# Fitting a nanobody to the helix and strand of a thioesterase domain

A tyrosine stands on a helix of the target, a thioesterase domain-containing protein from Pseudomonadota. That helix and a neighbouring strand form the site addressed by our binder, a nanobody. Every structure and outcome here comes from computation, and nothing has been measured at the bench.

Target sequence: MGYQVEEIGYGTARMRMPVDEQHLRPGGTVAGPALRGLADATMYAVVLGMVGPVELAVTTNLTCNFLRRPSMVDIVAEGRILKLGKRLAVGEVSLYSEGDPEPAAHVTATYSIPPESTE

Starting nanobody: QLQLVESGGGLVQAGGSLRLSCTASGRASLMGWFRQGPGKEREFVARILVAIDATYYADSVKGRFTISRDNAKNTLYLQMNSLKSEDTAVYYCAAIVFTKGWKPDEYDSWGKGTRVTVSS

The predicted pose of the binder on its target:
Amino acid sequence: MGYQVEEIGYGTARMRMPVDEQHLRPGGTVAGPALRGLADATMYAVVLGMVGPVELAVTTNLTCNFLRRPSMVDIVAEGRILKLGKRLAVGEVSLYSEGDPEPAAHVTATYSIPPESTE
Amino acid sequence: QLQLVESGGGLVQAGGSLRLSCTASGRASLMGWFRQGPGKEREFVARILVAIDATYYADSVKGRFTISRDNAKNTLYLQMNSLKSEDTAVYYCAAIVFTKGWKPDEYDSWGKGTRVTVSS
């Protein structure tokens, strides 16, 4: 894993994936599955912070657009909620190579929100 | 509100190591360590988002301290290496259970603390 949770705000989260050889492709760039994994972890943090005591929020849909080849550096993910309903949360994550103001990838994701227990 | 009980504090020489523990009465989604040195305000040390083991450290402890957790024992750890005199403080375990309407960065459960003294 190796993810870092830098901030959890109201409807937002900022995560970091430190540069690591297991996440690199041959040729020294970060692999697409590693970027998607970071985005998923970021949305988990956003959703967890919004919906309270749930043991699991399950991703039901995730779309990732790869925009630029990521650099061989830490990747920073900034996630935010777009819509929070009773059973669904929709959010987005922008992923940046450290030091580059232009995102390397952009993700939208929908999470199912489990019903509250025992009521 | 979780009941949090810290242990493992003590006297240690500079350059040494110490491992703090925090036993929780239940599950939390976010747990962390804070400290308060003599005459100082309480400051953040480290936190962990339990479900995915995502961590975060204050700059002053990066590379020296490691936060971790044992889910079977409901216990949070802080491994402190390369200790310095400025690490002398009372260390507090804190947790957020995450409820509806929860305000970010506000920890809702706190332990009573364990004292760490680093001598030169």

Residues are numbered sequentially along each chain, without an antibody numbering scheme. In the starting model, binder A51 and I52 rest against the tyrosine, target Y44, while binder S29 and L49 meet target L48. Binder T55 forms backbone hydrogen bonds with target Y3 and V5. Each round changes the parent, meaning the best design so far, and is judged against it.

## 1. F98I

My guess from the model is that F98I greatly weakens binding. In the parent, binder F98 lies against target G52, whereas the isoleucine variant has no reliable bound pose. Glycine leaves its backbone open to a flat ring, and a branched side chain probably covers such a surface poorly. F98 stays.

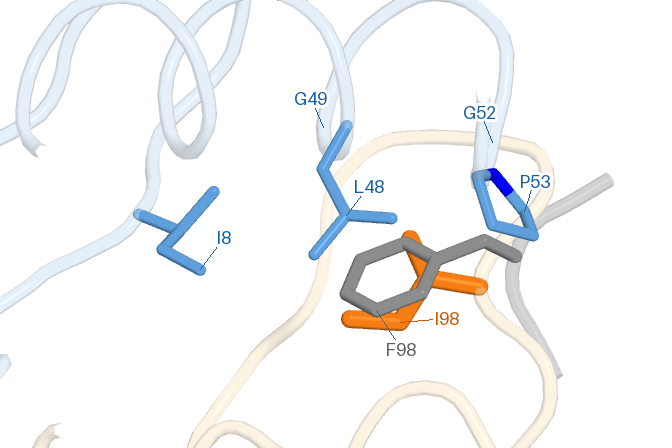
F98I near target I8, L48, G49, G52 and P53, with the old side chain gray, the new one orange and target residues blue. Throughout, dashed lines are the polar contacts of just the one model drawn; the description keeps to bonds found in a majority of the models.

## 2. L49V

In the presence of L49V, predicted binding is sharply diminished. Binder L49 touches A45 and L48 on the target helix, and with valine the model cannot place the nanobody with confidence. Valine is hydrophobic too, but one carbon shorter, which suggests that reach matters here. We keep leucine.

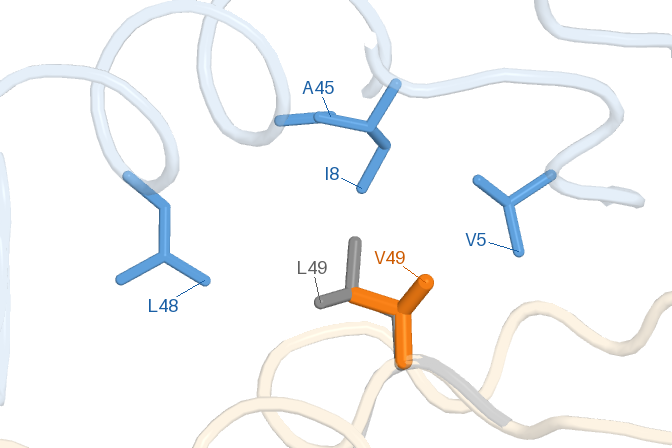
L49V laid onto the parent's pose, with target V5, I8, A45 and L48.

## 3. F98Q

Assessed with F98Q, the binder is predicted to underperform the parent. The ring that covers target G52 is gone, and the pose is again uncertain. Polar glutamine costs less than isoleucine, so hydrophobicity alone seems not to be what this position needs. Phenylalanine remains.

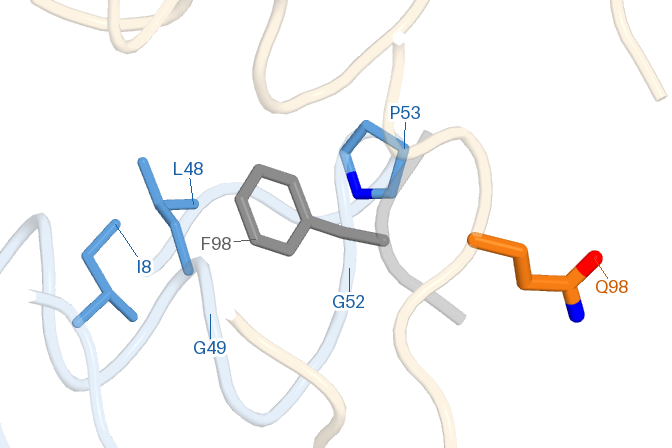
F98Q beside target I8, L48, G49, G52 and P53.

## 4. K100E

Introduce K100E and what you get is a steep decline in computed binding. Binder K100 only grazes target G52, yet the glutamate variant yields no dependable complex. Reversing the charge may be unfavorable, but so faint a contact does not explain the size of the loss. Lysine is retained.

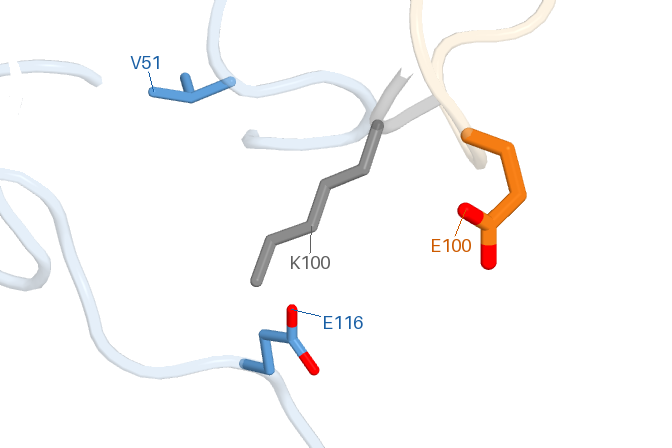
K100E overlaid on the parent's pose, with target V51 and E116.

## 5. S29D

I expect S29D to strengthen binding. Binder S29 sits against target L48, while the new aspartate meets target P53. Other contacts appear as well: binder R27 with target P53, binder F98 with target I8, and binder W102 with target G9. The benefit may therefore come from the loops settling differently on the site. D29 joins the parent.

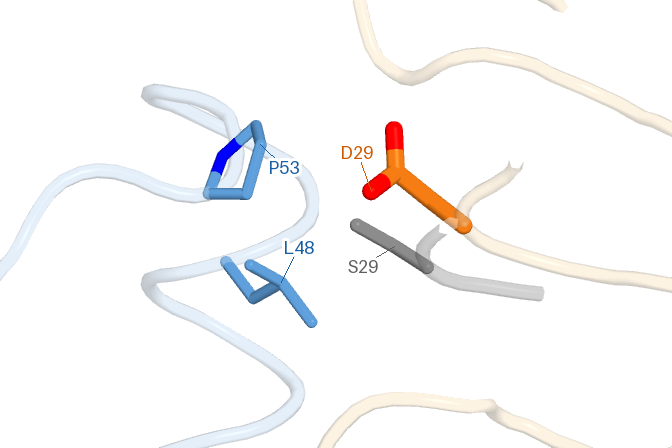
S29D with target L48 and P53.

## 6. T55W

With T55W present, modelled binding appears unaffected. Both residues form backbone hydrogen bonds with target Y3 and V5, and tryptophan also leans on target Q4. This position seems to work mainly through its main chain, so the added bulk brings no clear return. We continue with T55.

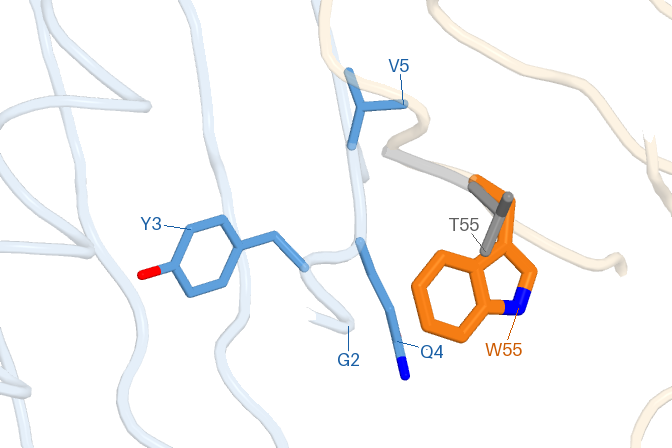
T55W alongside target G2, Y3, Q4 and V5.

## 7. A54M

The A54M variant falls far short of the parent in predicted binding. Binder A54 fits against target Y3 and V5, but methionine leaves the nanobody without a convincing placement. A long side chain next to the backbone pairing could hold the two strands apart. Alanine stays.

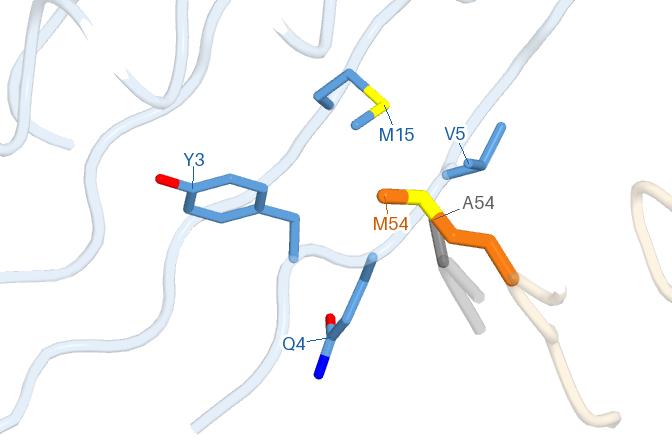
A54M near target Y3, Q4, V5 and M15.

## 8. R47N and P104M

Make R47N and P104M together and you get a large drop in predicted binding. In the parent, binder R47 hydrogen-bonds to the backbone of target V5 and E6, and binder P104 rests on target G9. The variant's pose is unresolved. Asparagine may lack the reach and methionine may loosen the loop, but this round cannot separate the two. Neither is kept.

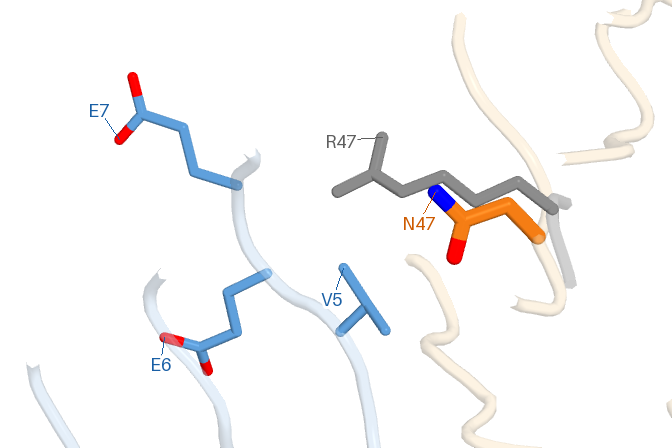
R47N with target V5, E6 and E7.

## 9. I96V

My reading of the prediction is that I96V weakens binding. Neither residue at binder position 96 holds a lasting contact with the target, but binder W102 loses its contact with target Y10. The effect looks indirect, as though isoleucine supports the loop that carries W102. I96 remains.

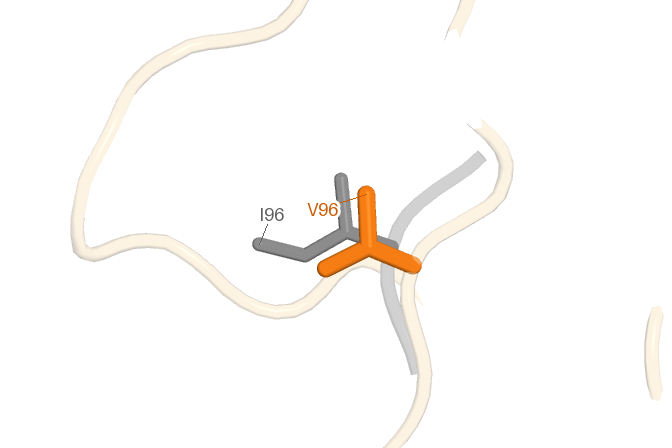
I96V, with no target residue close enough to be drawn.

## 10. R47K and W102T

In the presence of R47K and W102T, computed binding is enhanced. Lysine keeps the hydrogen bond to the backbone of target E6 but drops the one to V5. Binder W102 covers target I8, G9, Y10 and G49 and bonds to the G49 backbone, whereas threonine merely brushes Y10. Meanwhile, binder P104 gains contact with target I8.

Giving up contacts need not make a design worse. Removing the bulky ring may let the loop sit closer, although neither change can be credited alone. Both carry forward.

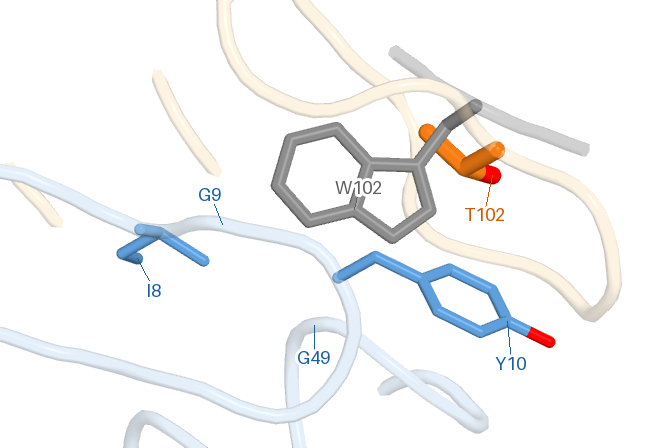
W102T near target I8, G9, Y10 and G49.

## 11. F98Y

Assessed with F98Y, the binder is predicted to outperform the parent. Tyrosine lies against target I8, L48 and G49, just as the parent's phenylalanine does. Elsewhere, binder D29 picks up target L48 and binder K47 picks up target V5. Taken with the isoleucine and glutamine results, this points to a preference for an aromatic ring, though no specific contact accounts for the hydroxyl's benefit. Y98 enters the parent.

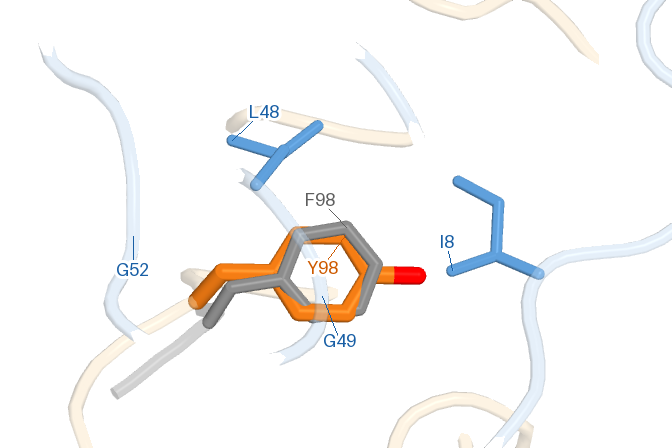
F98Y beside target I8, L48, G49 and G52.

## 12. P104R

Introduce P104R and modelled binding declines. Binder P104 fits against target I8, G9 and Y10. Arginine retains only G9 of these, while adding hydrogen bonds to the backbone of target G49 and M50. Those bonds apparently do not repay the loss of proline's compact fit and rigidity. We keep proline.

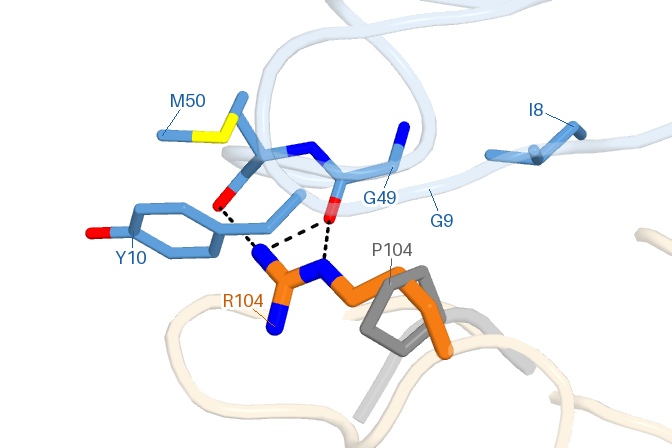
P104R with target I8, G9, Y10, G49 and M50.

## 13. G101D

My expectation is that G101D leaves binding about unchanged. Binder G101 just skims target M50, and aspartate finds no persistent partner on the target. The position seems peripheral enough to accept a charge without profiting from it. The parent keeps glycine.

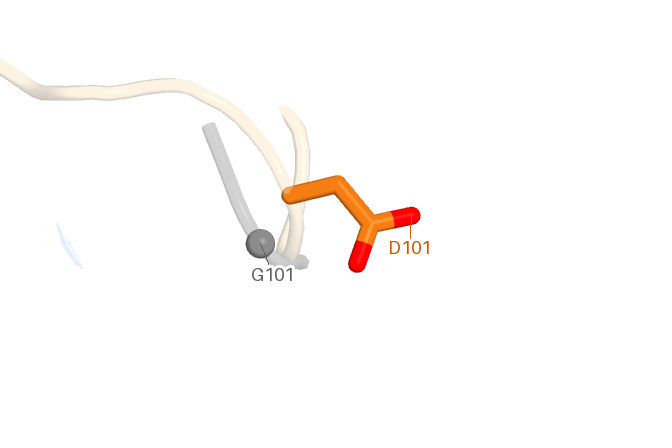
G101D, with no target residue near enough to show.

## 14. T55H and Y56V

With T55H and Y56V in place, predicted binding is greatly diminished. In the parent, binder T55 pairs with the backbone of target Y3 and V5, and binder Y56 lies over target V5 and E6. No trustworthy pose emerges for the variant. Since position 55 tolerates tryptophan, the lost ring at 56 is the likelier cause, but it is not tested alone. Both changes are set aside.

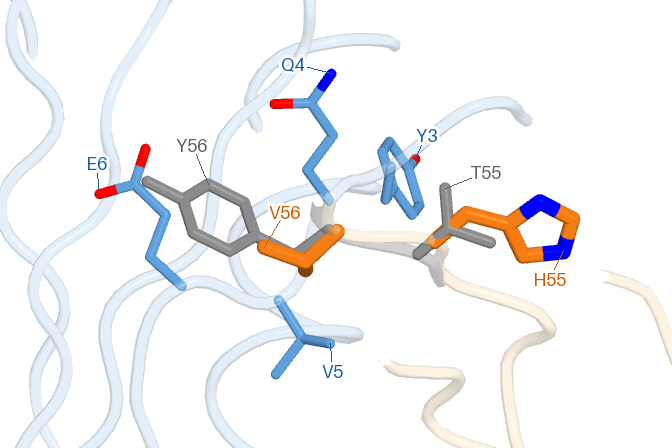
T55H and Y56V laid onto the parent's pose, with target Y3, Q4, V5 and E6.

## 15. K47N

Carrying K47N, the binder trails the parent by a wide margin in the model. Binder K47 touches target V5 and bonds to the E6 backbone, while asparagine hardly reaches V5. Binder Y56 gains target Q4, but binder L49 loses target I8, binder A54 loses target V5, and binder T55 loses its hydrogen bond to that same valine.

Asparagine at 47 is now seen alone, and it is costly without P104M. A long, positively charged hydrogen-bond donor probably helps hold this whole stretch in place. K47 stays.

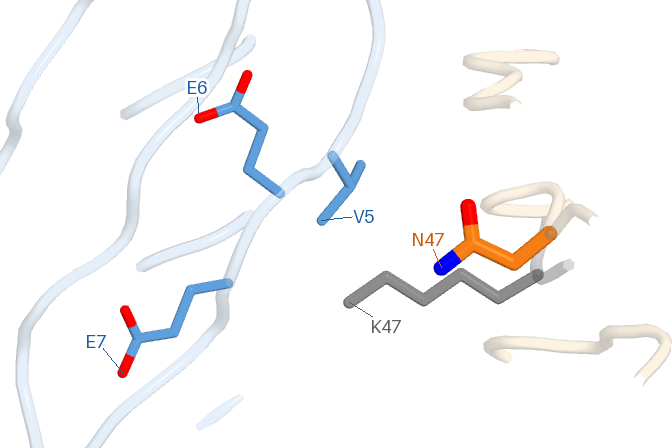
K47N beside target V5, E6 and E7.

## 16. L49Y and Y56F

Combine L49Y with Y56F and the result is a severe loss of predicted binding. In the parent, binder L49 nestles among target V5, I8, Y44 and L48, and binder Y56 covers target V5 and E6. The model settles on no clear pose for the variant. Tyrosine may be too large for the hydrophobic space between strand and helix, although the missing hydroxyl at 56 could contribute. Neither change is adopted.

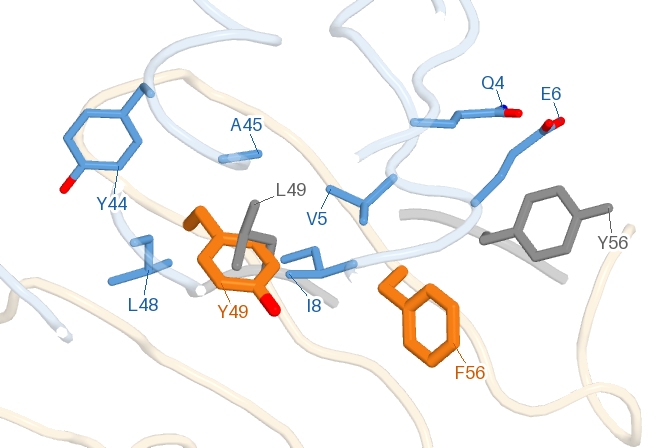
L49Y and Y56F with target Q4, V5, E6, I8, Y44, A45 and L48.

## 17. T99F

My guess, going by the computation, is that T99F weakens binding a great deal. Binder T99 makes only glancing contact with target M50, V51 and G52, and the phenylalanine variant cannot be placed reliably. Light contact does not guarantee spare room, and the ring may crowd the target or distort its own loop. Threonine remains.

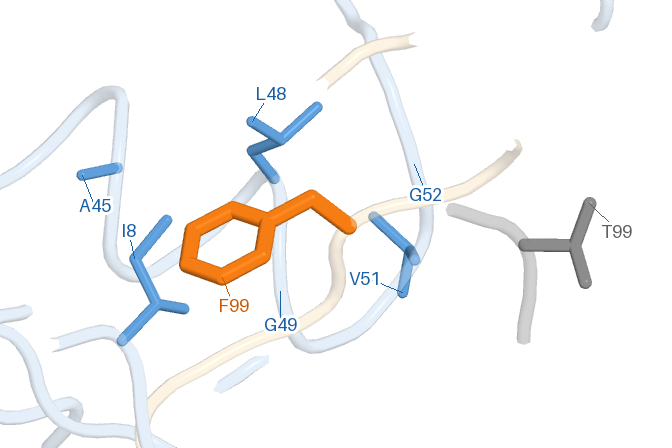
T99F overlaid on the parent's pose, with target I8, A45, L48, G49, V51 and G52.

## The resulting design and what the target wants

The best design is the parent established in round 11. It carries S29D, R47K, F98Y and W102T, has a confidently modelled interface, and is predicted to bind far better than the start.

Final nanobody: QLQLVESGGGLVQAGGSLRLSCTASGRADLMGWFRQGPGKEREFVAKILVAIDATYYADSVKGRFTISRDNAKNTLYLQMNSLKSEDTAVYYCAAIVYTKGTKPDEYDSWGKGTRVTVSS

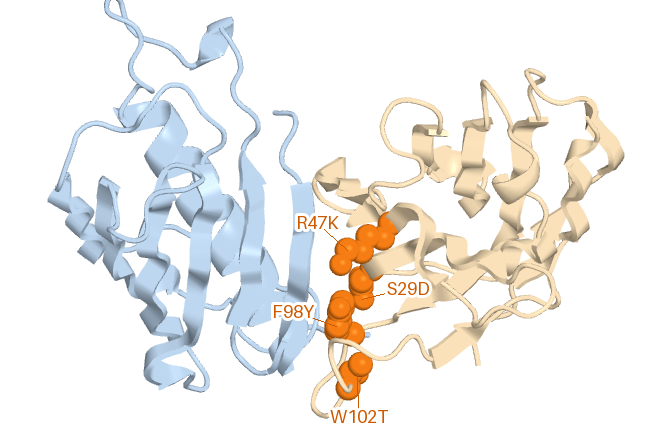
The whole final complex, with the target pale blue, the binder pale orange and the side chains that differ from the start as orange spheres.

Along the target's strand, the predictions favor backbone pairing through binder position 55, where threonine and tryptophan serve about equally. Around it they favor a small residue at 54, probably an aromatic ring at 56, and a long, positively charged donor at 47 that reaches the backbone of target E6.

Toward the helix, they favor leucine at binder position 49, bridging target V5, I8, Y44 and L48, with binder A51 and I52 also resting on Y44. Binder position 98 does best with an aromatic ring, preferably tyrosine, over target I8, L48 and G49. Elsewhere on the binder, aspartate is preferred at 29, isoleucine at 96 and proline at 104, and threonine at 102 is favored in combination with K47.

The changes to avoid, by these predictions, are added bulk at binder positions 54 and 99, a shorter side chain at 49, asparagine at 47, loss of the ring at 98, charge reversal at 100 and arginine at 104.